Client: My target is a Knr4/Smi1-like domain-containing protein from Cellulophaga, and I have a 92-residue minibinder as the starting design.
Target sequence: MNILNRNGFDGEELLKDSMVIMSHQGYAVEFIKLNEGDNPPVYIFVEQGDWLKNGPTIWGNTFSEYILNMLKQEIKALEKIGLLK
Starting binder: EESKLEKAKKKKGIIGIRVGIGKGDKPPLILMFNFKSEDGEEAPVPFAKRFENKEEFLEKAEEKALEVVRKLRENPEKFIENVDENVEEILS

Structure prediction before any mutation:
Amino acid sequence: MNILNRNGFDGEELLKDSMVIMSHQGYAVEFIKLNEGDNPPVYIFVEQGDWLKNGPTIWGNTFSEYILNMLKQEIKALEKIGLLK
Amino acid sequence: EESKLEKAKKKKGIIGIRVGIGKGDKPPLILMFNFKSEDGEEAPVPFAKRFENKEEFLEKAEEKALEVVRKLRENPEKFIENVDENVEEILS
Repeated sequence: MNILNRNGFDGEELLKDSMVIMSHQGYAVEFIKLNEGDNPPVYIFVEQGDWLKNGPTIWGNTFSEYILNMLKQEIKALEKIGLLK
Repeated sequence: EESKLEKAKKKKGIIGIRVGIGKGDKPPLILMFNFKSEDGEEAPVPFAKRFENKEEFLEKAEEKALEVVRKLRENPEKFIENVDENVEEILS
């Protein structure tokens, strides 16, 4: 919320009915809107460069697709360092 | 006095989704959904489960992710209060 407000956006309105799923202190926030269905898109707001001009944008087309991609990357990382066969 | 849910709403709570590696003879992959407030207070773990292989893990992760969204849409306060009673056994 504060990251949006200090950059000229209405954080209360933009995050209405939202749940944050990832936050980088002061730099980025990723969230879903609970009123956008059972498999909503994932939004991101980044306080950097051209990202600031557009406000929150879509980072993943659906929540399930975002989650699967993230978990596949985590599994690959664990395999690479030898923690998972 | 203010509940953990009301504190988390004020602090913009975060739902974490994590992969863990379990120890012992149990299935090694742990899928976990947890809620963490911005002030770092511990939050309930509404879901945790162990899986034998990565294909099973990914299939169930998609199913559980959609279930989490449905539960949050129905009653976010109840979802956050719903602690998986088996979580200590699963994580041990």
What does the site look like, and how firm is the evidence?

Consultant: The binder lays strand 1, strand 2 and helix 2 against the target. Its strand 1 pairs with the target strand around Val20, while its helix 2 runs from the target's Ile75 and Glu79 past Phe63 to Leu34 and Asp38. Much of the contact is greasy, with charged groups toward the edges. Every structure and every binding effect here is a computer prediction, not a measurement, so whether any design really binds is unknown.

Client: Trial 1 combines K54E, R70F and L72E, all on binder helix 2. Lys54 forms a salt bridge with target Glu79, Arg70 lies against Asp38, and Leu72 sits on Met19 and Leu34. What happens?

Consultant: The combination is computed to be strongly unfavorable, so the incumbent stays. The model gives no reliable pose, so the new contacts can't be read. One likely factor is charge: Glu54 would face the target's Glu79, negative against negative.

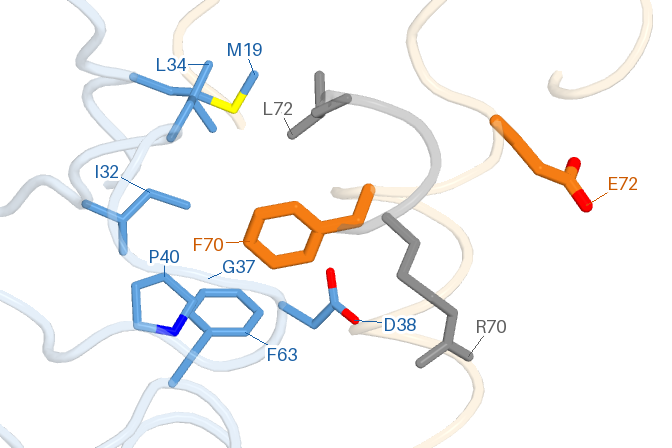
Binder swaps R70F and L72E near target Met19, Leu34 and Asp38, with old side chains gray, new ones orange and target residues blue. Throughout, dashed lines are the polar contacts of just the one model drawn; a bond that most other predictions lack is treated as absent in the text.

Client: Trial 2 is V19N with V69K. Val19, on strand 1, touches target Glu74; Val69, on helix 2, nestles among Ile32, Asp38 and Phe63. Does the site accept polar groups there?

Consultant: Predicted binding is far weaker, and neither swap is kept. Again there is no trustworthy pose. Both swaps put polar side chains where nonpolar ones sat, which probably suits Ile32 and Phe63 poorly, but the pair can't be separated.

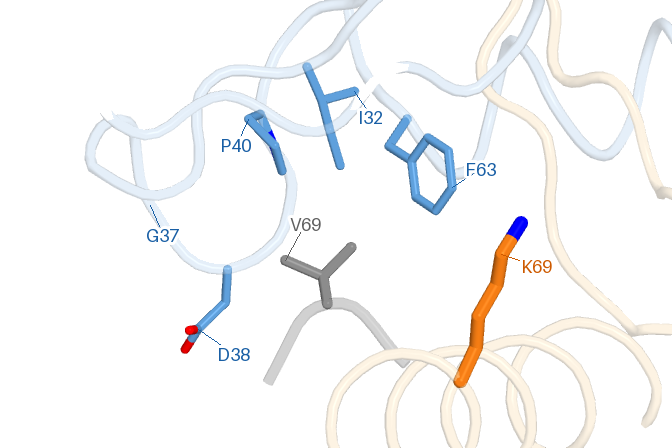
Binder swap V69K beside target Ile32, Asp38 and Phe63.

Client: Trial 3 pairs K12R with I17V. Lys12, in a loop, has no lasting target contact. Ile17, on strand 1, rests on target Phe63, Ile67 and Met70. Does trimming it matter?

Consultant: Predicted affinity rises, and both swaps carry forward into a new incumbent. Val17 now meets Ile67 and Leu71, while Arg12 only grazes Met19. Elsewhere, binder Gly13 gains a backbone hydrogen bond with Val20, and binder Phe35 and Ile80 reach Met19. The contacts don't show which swap deserves the credit.

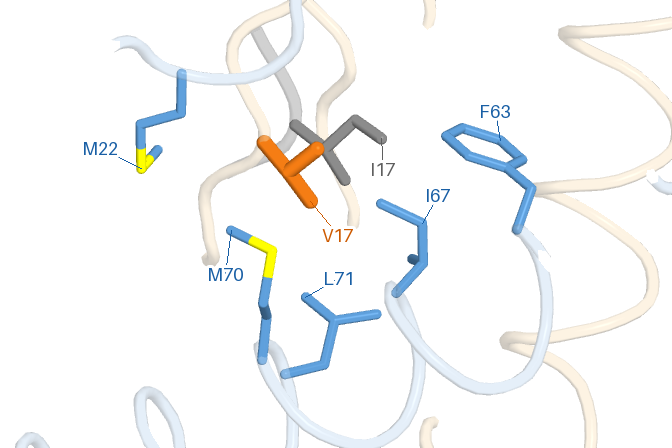
Binder swap I17V facing target Phe63, Ile67, Met70 and Leu71.

Client: Trial 4 brings E6Q, R18K and R73I. Glu6 hydrogen-bonds to the backbone of target Asp17, though two negative charges sit close there. Arg18 makes only slight contact with Leu71 and Glu74. Arg73 bonds to the backbones of Leu34 and Gly37 and pairs with Asp38's charge.

Consultant: Predicted binding is weaker, so the incumbent is unchanged. The pose shifts: Gln6 moves to Gly26, Lys18 touches as lightly as before, and Ile73 keeps only nonpolar contact with Leu34 and Asp38. Isoleucine can't replace arginine's charge or hydrogen bonds, a plausible part of the loss.

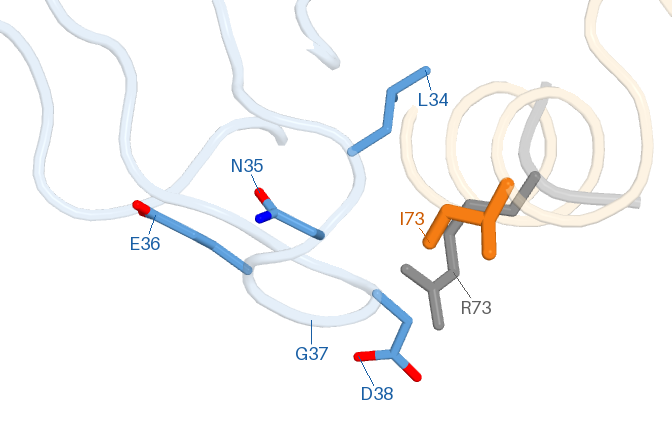
Binder swap R73I beside target Leu34, Gly37 and Asp38.

Client: Trial 5 changes K9L, I15L and F35Y. Lys9, on helix 1, bonds to the backbones of target Leu15 and Ser18 and touches Met19. Ile15 covers Met19 and pairs through its backbone with Val20 and Met22. Phe35 also lies on Met19. Is giving up Lys9's hydrogen bonds a mistake?

Consultant: The trio is computed to be favorable, and all three swaps join the incumbent. Leu9 now rests on Val20, a nonpolar match that may help. Leu15 keeps Met19 and the Val20 pairing but loses the one with Met22; Tyr35 stays on Met19. New contacts also form from binder Ser3 and Lys4 to target Glu47. No single swap can claim the gain.

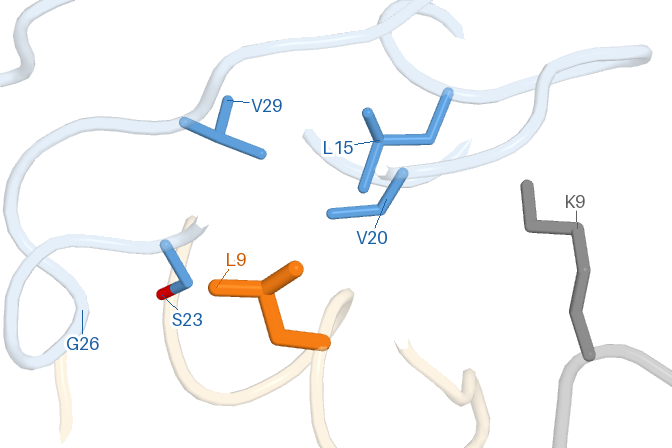
Binder swap K9L near target Leu15, Val20 and Val29.

Client: Trial 6 tries L29F, R70K and I80L. Leu29, on strand 2, touches target Leu84; Arg70 touches Asp38; Ile80, on helix 3, touches Met19. These look like mild swaps.

Consultant: Even so, predicted affinity falls, and none is adopted. Phe29 adds Ile75 to its Leu84 contact, while Lys70 and Leu80 keep their old partners. Binder Arg12 loses its salt bridge with target Glu12, but the contacts don't clearly explain the result.

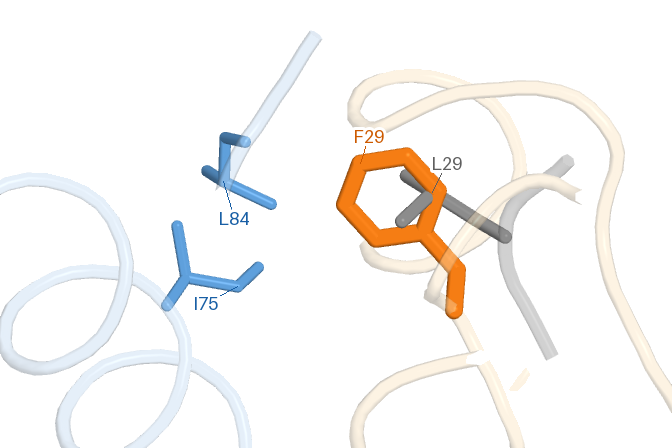
Binder swap L29F beside target Ile75 and Leu84.

Client: Trial 7 alters helix 2 with F57Y, E62V and A65M. Phe57 lies on target Leu71 and Ile75. Glu62 hydrogen-bonds to Ser64 and also touches Leu68. Ala65 fits against Phe63, Ser64 and Ile67. Would more grease help?

Consultant: The set is computed to be unfavorable, leaving the incumbent in place. Tyr57 keeps both partners. Val62 still touches Ser64 and Leu68 but can't make the side-chain hydrogen bond, perhaps one cost. Met65, though larger, retains only Phe63, and the pose moves.

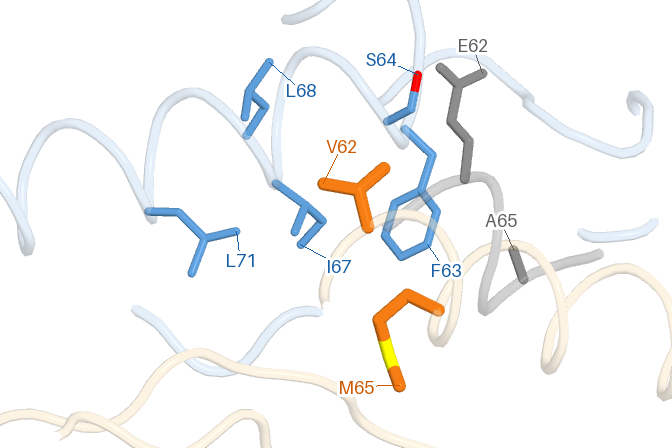
Binder swaps E62V and A65M around target Phe63, Ser64, Ile67 and Leu68.

Client: Trial 8 enlarges or greases the first helix and strand: L5F, E6L and L15Y. Leu5 covers target Tyr27, Ala28 and Val29, and its backbone bonds to Glu47. Glu6 touches Gly26. Leu15 covers Met19 and pairs with Val20.

Consultant: Predicted binding is much weaker, and the incumbent survives. Phe5 relocates to Leu4, Leu14 and Phe45, Leu6 takes over Val29 and Glu47, and Tyr15 touches Val20 without the backbone pairing. The bulkier aromatics may not fit the old arrangement, since the pose shifts.

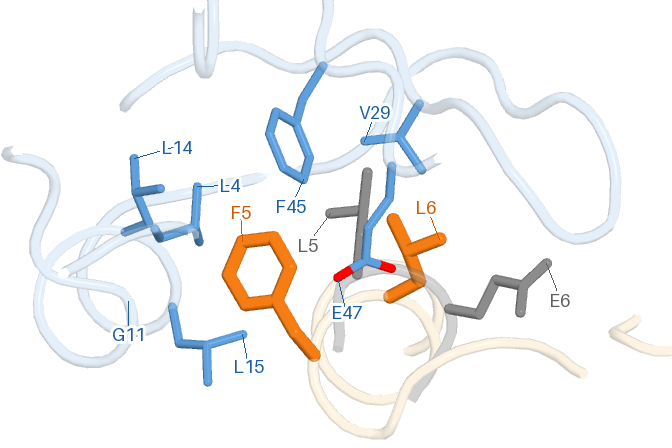
Binder swaps L5F and E6L near target Leu14, Val29, Phe45 and Glu47.

Client: Trial 9 is R12K plus F57L. In the incumbent, Arg12 forms a salt bridge with target Glu12 and bonds to the backbone of Leu15. Phe57 lies on Leu71 and Ile75. Can smaller relatives do these jobs?

Consultant: Not according to the model: predicted affinity falls, and neither is retained. Lys12 bonds to the backbones of Leu15 and Ser18 but loses the salt bridge. Leu57 only brushes Leu71, plausibly because it lacks phenylalanine's broad ring. Either change could contribute.

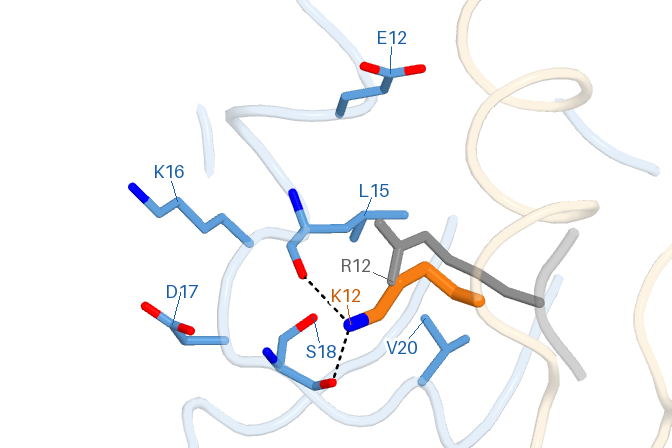
Binder swap R12K beside target Glu12, Leu15 and Ser18.

Client: Trial 10 puts R12E, K54D and R73V together. The three old residues form salt bridges with target Glu12, Glu79 and Asp38 respectively. How much does charge matter?

Consultant: The trio is computed to be highly unfavorable, so it is dropped. No pose is dependable enough to describe. The likely problem is electrostatic: Glu12 and Asp54 on the binder would put negative charge near negative target residues, and Val73 has no charge to offer Asp38.

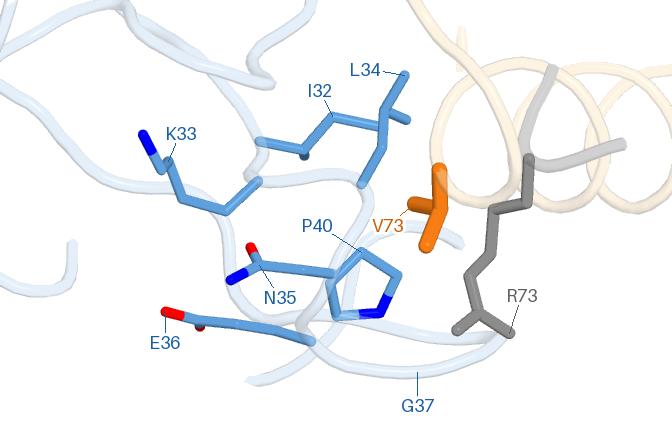
Binder swap R73V near target Leu34, Gly37 and Pro40.

Client: Trial 11 revisits strand 1 with L15T and V17I. Leu15 covers target Met19 and pairs with Val20; Val17 meets Ile67, Met70 and Leu71. Isoleucine was the original residue at 17.

Consultant: Predicted affinity falls sharply, and the incumbent holds. Thr15 has no lasting target contact, while Ile17 swings to Met19 and pairs with Val20, as Leu15 did before. Threonine's smaller, more polar side chain may hold Met19 poorly, but the two effects are entangled.

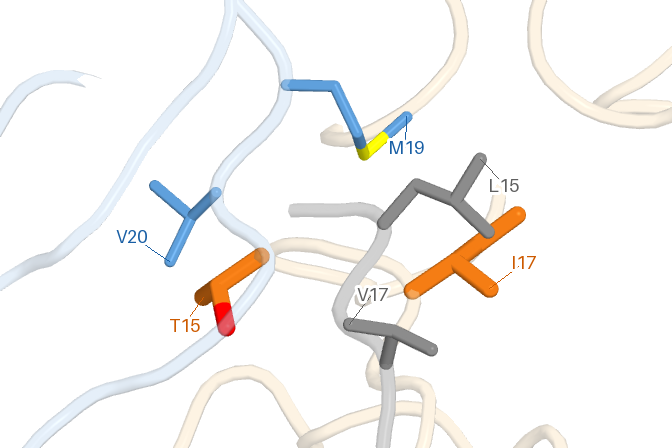
Binder swaps L15T and V17I at target Met19 and Val20.

Client: Trial 12 joins E6Y, V17P and R73I. Glu6 touches target Gly26, Val17 meets Ile67, Met70 and Leu71, and Arg73 holds Leu34, Gly37 and Asp38.

Consultant: The combination is predicted to bind far more weakly, so nothing carries over. The model can't place it with confidence. Proline generally suits the middle of a strand badly, a reasonable suspicion at 17, though the other swaps may contribute.

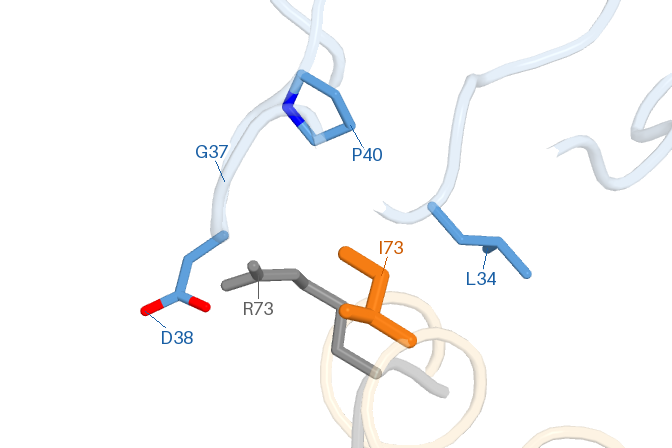
Binder swap R73I near target Leu34, Gly37 and Asp38.

Client: Trial 13 swaps two helix 2 arginines: R70N and R73H. Arg70 lies against target Asp38; Arg73 pairs with Asp38 and bonds to the backbones of Leu34 and Gly37. Could smaller polar groups suffice?

Consultant: Predicted binding is weaker, and both arginines stay. Asn70 loses lasting contact, and His73 keeps only Leu34. Asparagine is neutral and histidine often is, so a weaker pull on Asp38 is a fair inference.

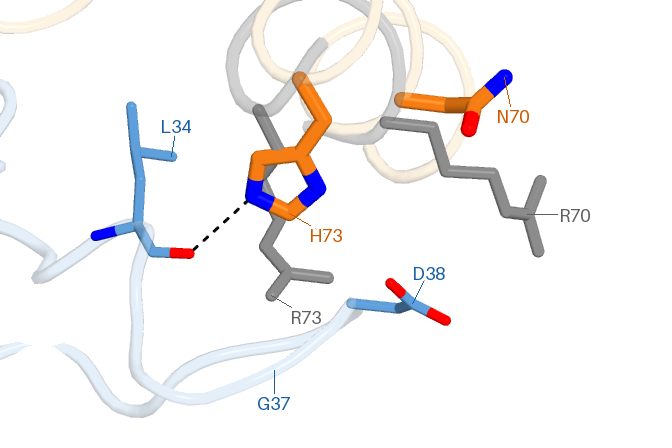
Binder swaps R70N and R73H beside target Leu34, Gly37 and Asp38.

Client: Trial 14 offers R12P, L15F and L72R. Arg12 pairs with target Glu12, Leu15 covers Met19, and Leu72 sits on Met19 and Leu34.

Consultant: This set is computed to be very unfavorable, so the incumbent remains. Pro12 has no lasting target contact, and Arg72 keeps Leu34 but not Met19. Phe15 does well on paper, holding Met19 and the Val20 pairing and adding Phe63. Proline's lack of charge for Glu12 may be one cost.

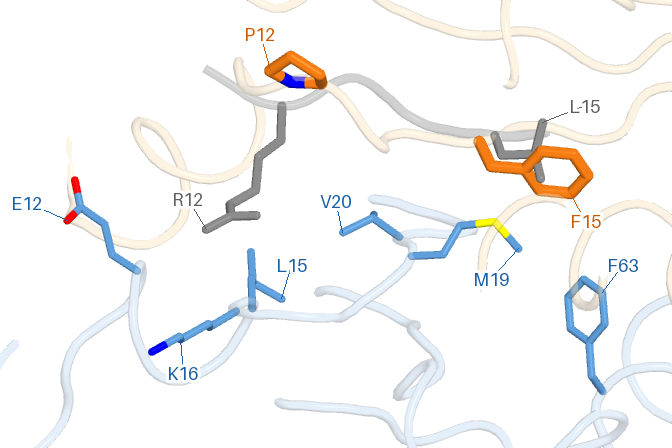
Binder swaps R12P and L15F near target Glu12, Met19 and Phe63.

Client: Trial 15 tests I14M, R70K and R73K. Ile14 touches target Val20 and Ile21, and the arginines work around Asp38. Lysine keeps the positive charge, so is that enough?

Consultant: Predicted affinity falls here too, and no swap is kept. Lys73 preserves the Asp38 salt bridge and the Gly37 backbone bond but loses the bond to Leu34. Lys70 has no steady partner, and Met14 keeps only Val20. Positive charge alone may not replace arginine's larger hydrogen-bonding group.

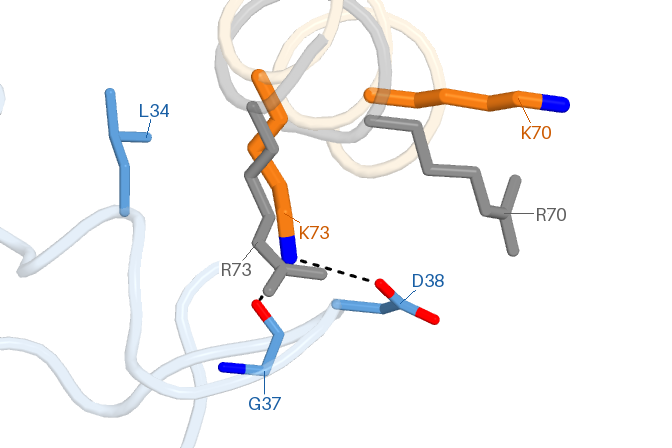
Binder swaps R70K and R73K around target Leu34, Gly37 and Asp38.

Client: Trial 16 combines A8T, A65N and R73Y. Ala8, on helix 1, touches target Gly11; Ala65 fits against Phe63, Ser64 and Ile67; Arg73 holds Leu34, Gly37 and Asp38.

Consultant: Predicted binding is drastically weaker, and the incumbent stands. With no believable pose, new contacts can't be described. Polar Asn65 facing Phe63 and Ile67 is one plausible difficulty, but not an isolated one.

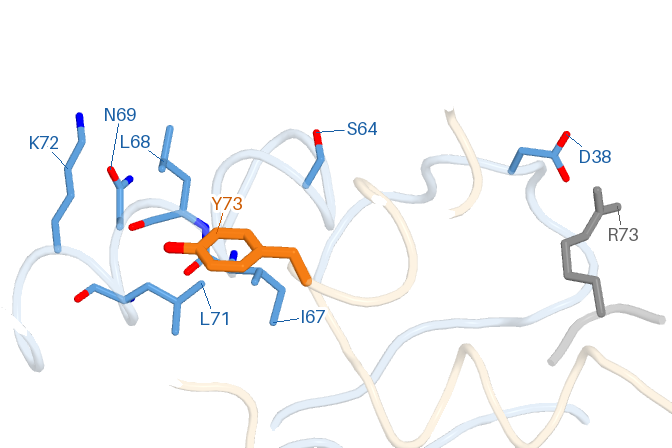
Binder swap R73Y, with target Asp38, Ser64, Ile67 and Leu68 drawn.

Client: Trial 17 stays nonpolar: Y35F, L58F and L72I. Tyr35 touches target Met19, Leu58 covers Leu68, Lys72 and Ile75, and Leu72 sits on Met19 and Leu34.

Consultant: The trio is computed to be unfavorable, and the incumbent keeps its place. Phe35 and Ile72 hold their old partners, and Phe58 even adds Leu71. The contact changes don't account for the drop.

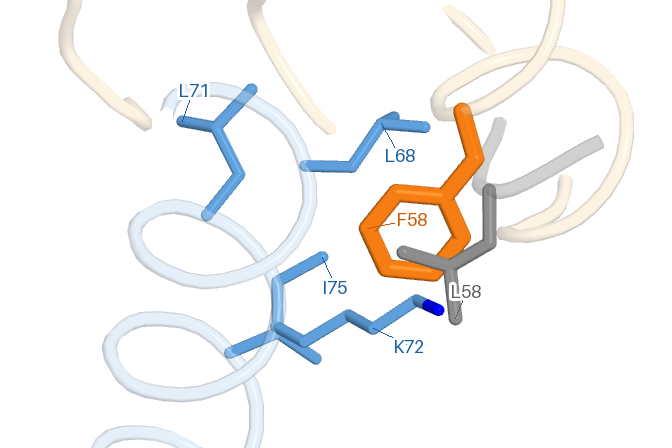
Binder swap L58F over target Leu68, Leu71, Lys72 and Ile75.

Client: So which design finishes as the overall best?

Consultant: The one from trial 5, carrying K9L, K12R, I15L, I17V and F35Y. Its predicted affinity is far above the starting design's.
Final binder: EESKLEKALKKRGILGVRVGIGKGDKPPLILMFNYKSEDGEEAPVPFAKRFENKEEFLEKAEEKALEVVRKLRENPEKFIENVDENVEEILS

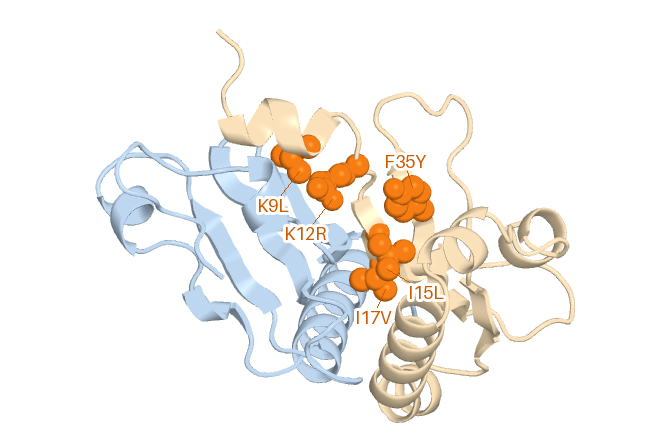
The whole final complex, target pale blue and binder pale orange, with the side chains that differ from the start as orange spheres.

Client: What does this target want from a binder?

Consultant: The predictions favor a nonpolar core with charges matched at its edges. On strand 1, they favor leucine at 15, over Met19 and beside Val20; tyrosine, threonine and phenylalanine there all appear in much weaker combinations. Valine at 17 suits the Ile67, Met70 and Leu71 patch. On helix 2, Phe57, Leu58, Ala65, Val69 and Leu72 cover the greasy surface, and charged residues at 69 or 72 appear only in sets that fare far worse. On helix 1, Leu9 accompanies a gain.

At the edges, keep Arg12 for target Glu12, Lys54 for Glu79, and Arg70 and Arg73 around Asp38. Arg73 is the most tested: isoleucine, valine, histidine, lysine and tyrosine all accompany weaker predicted binding. Avoid negative charge at 12 or 54, and don't assume lysine can stand in for arginine. Because the swaps always came in groups, treat each position's role as a well-supported suspicion, not a proven cause.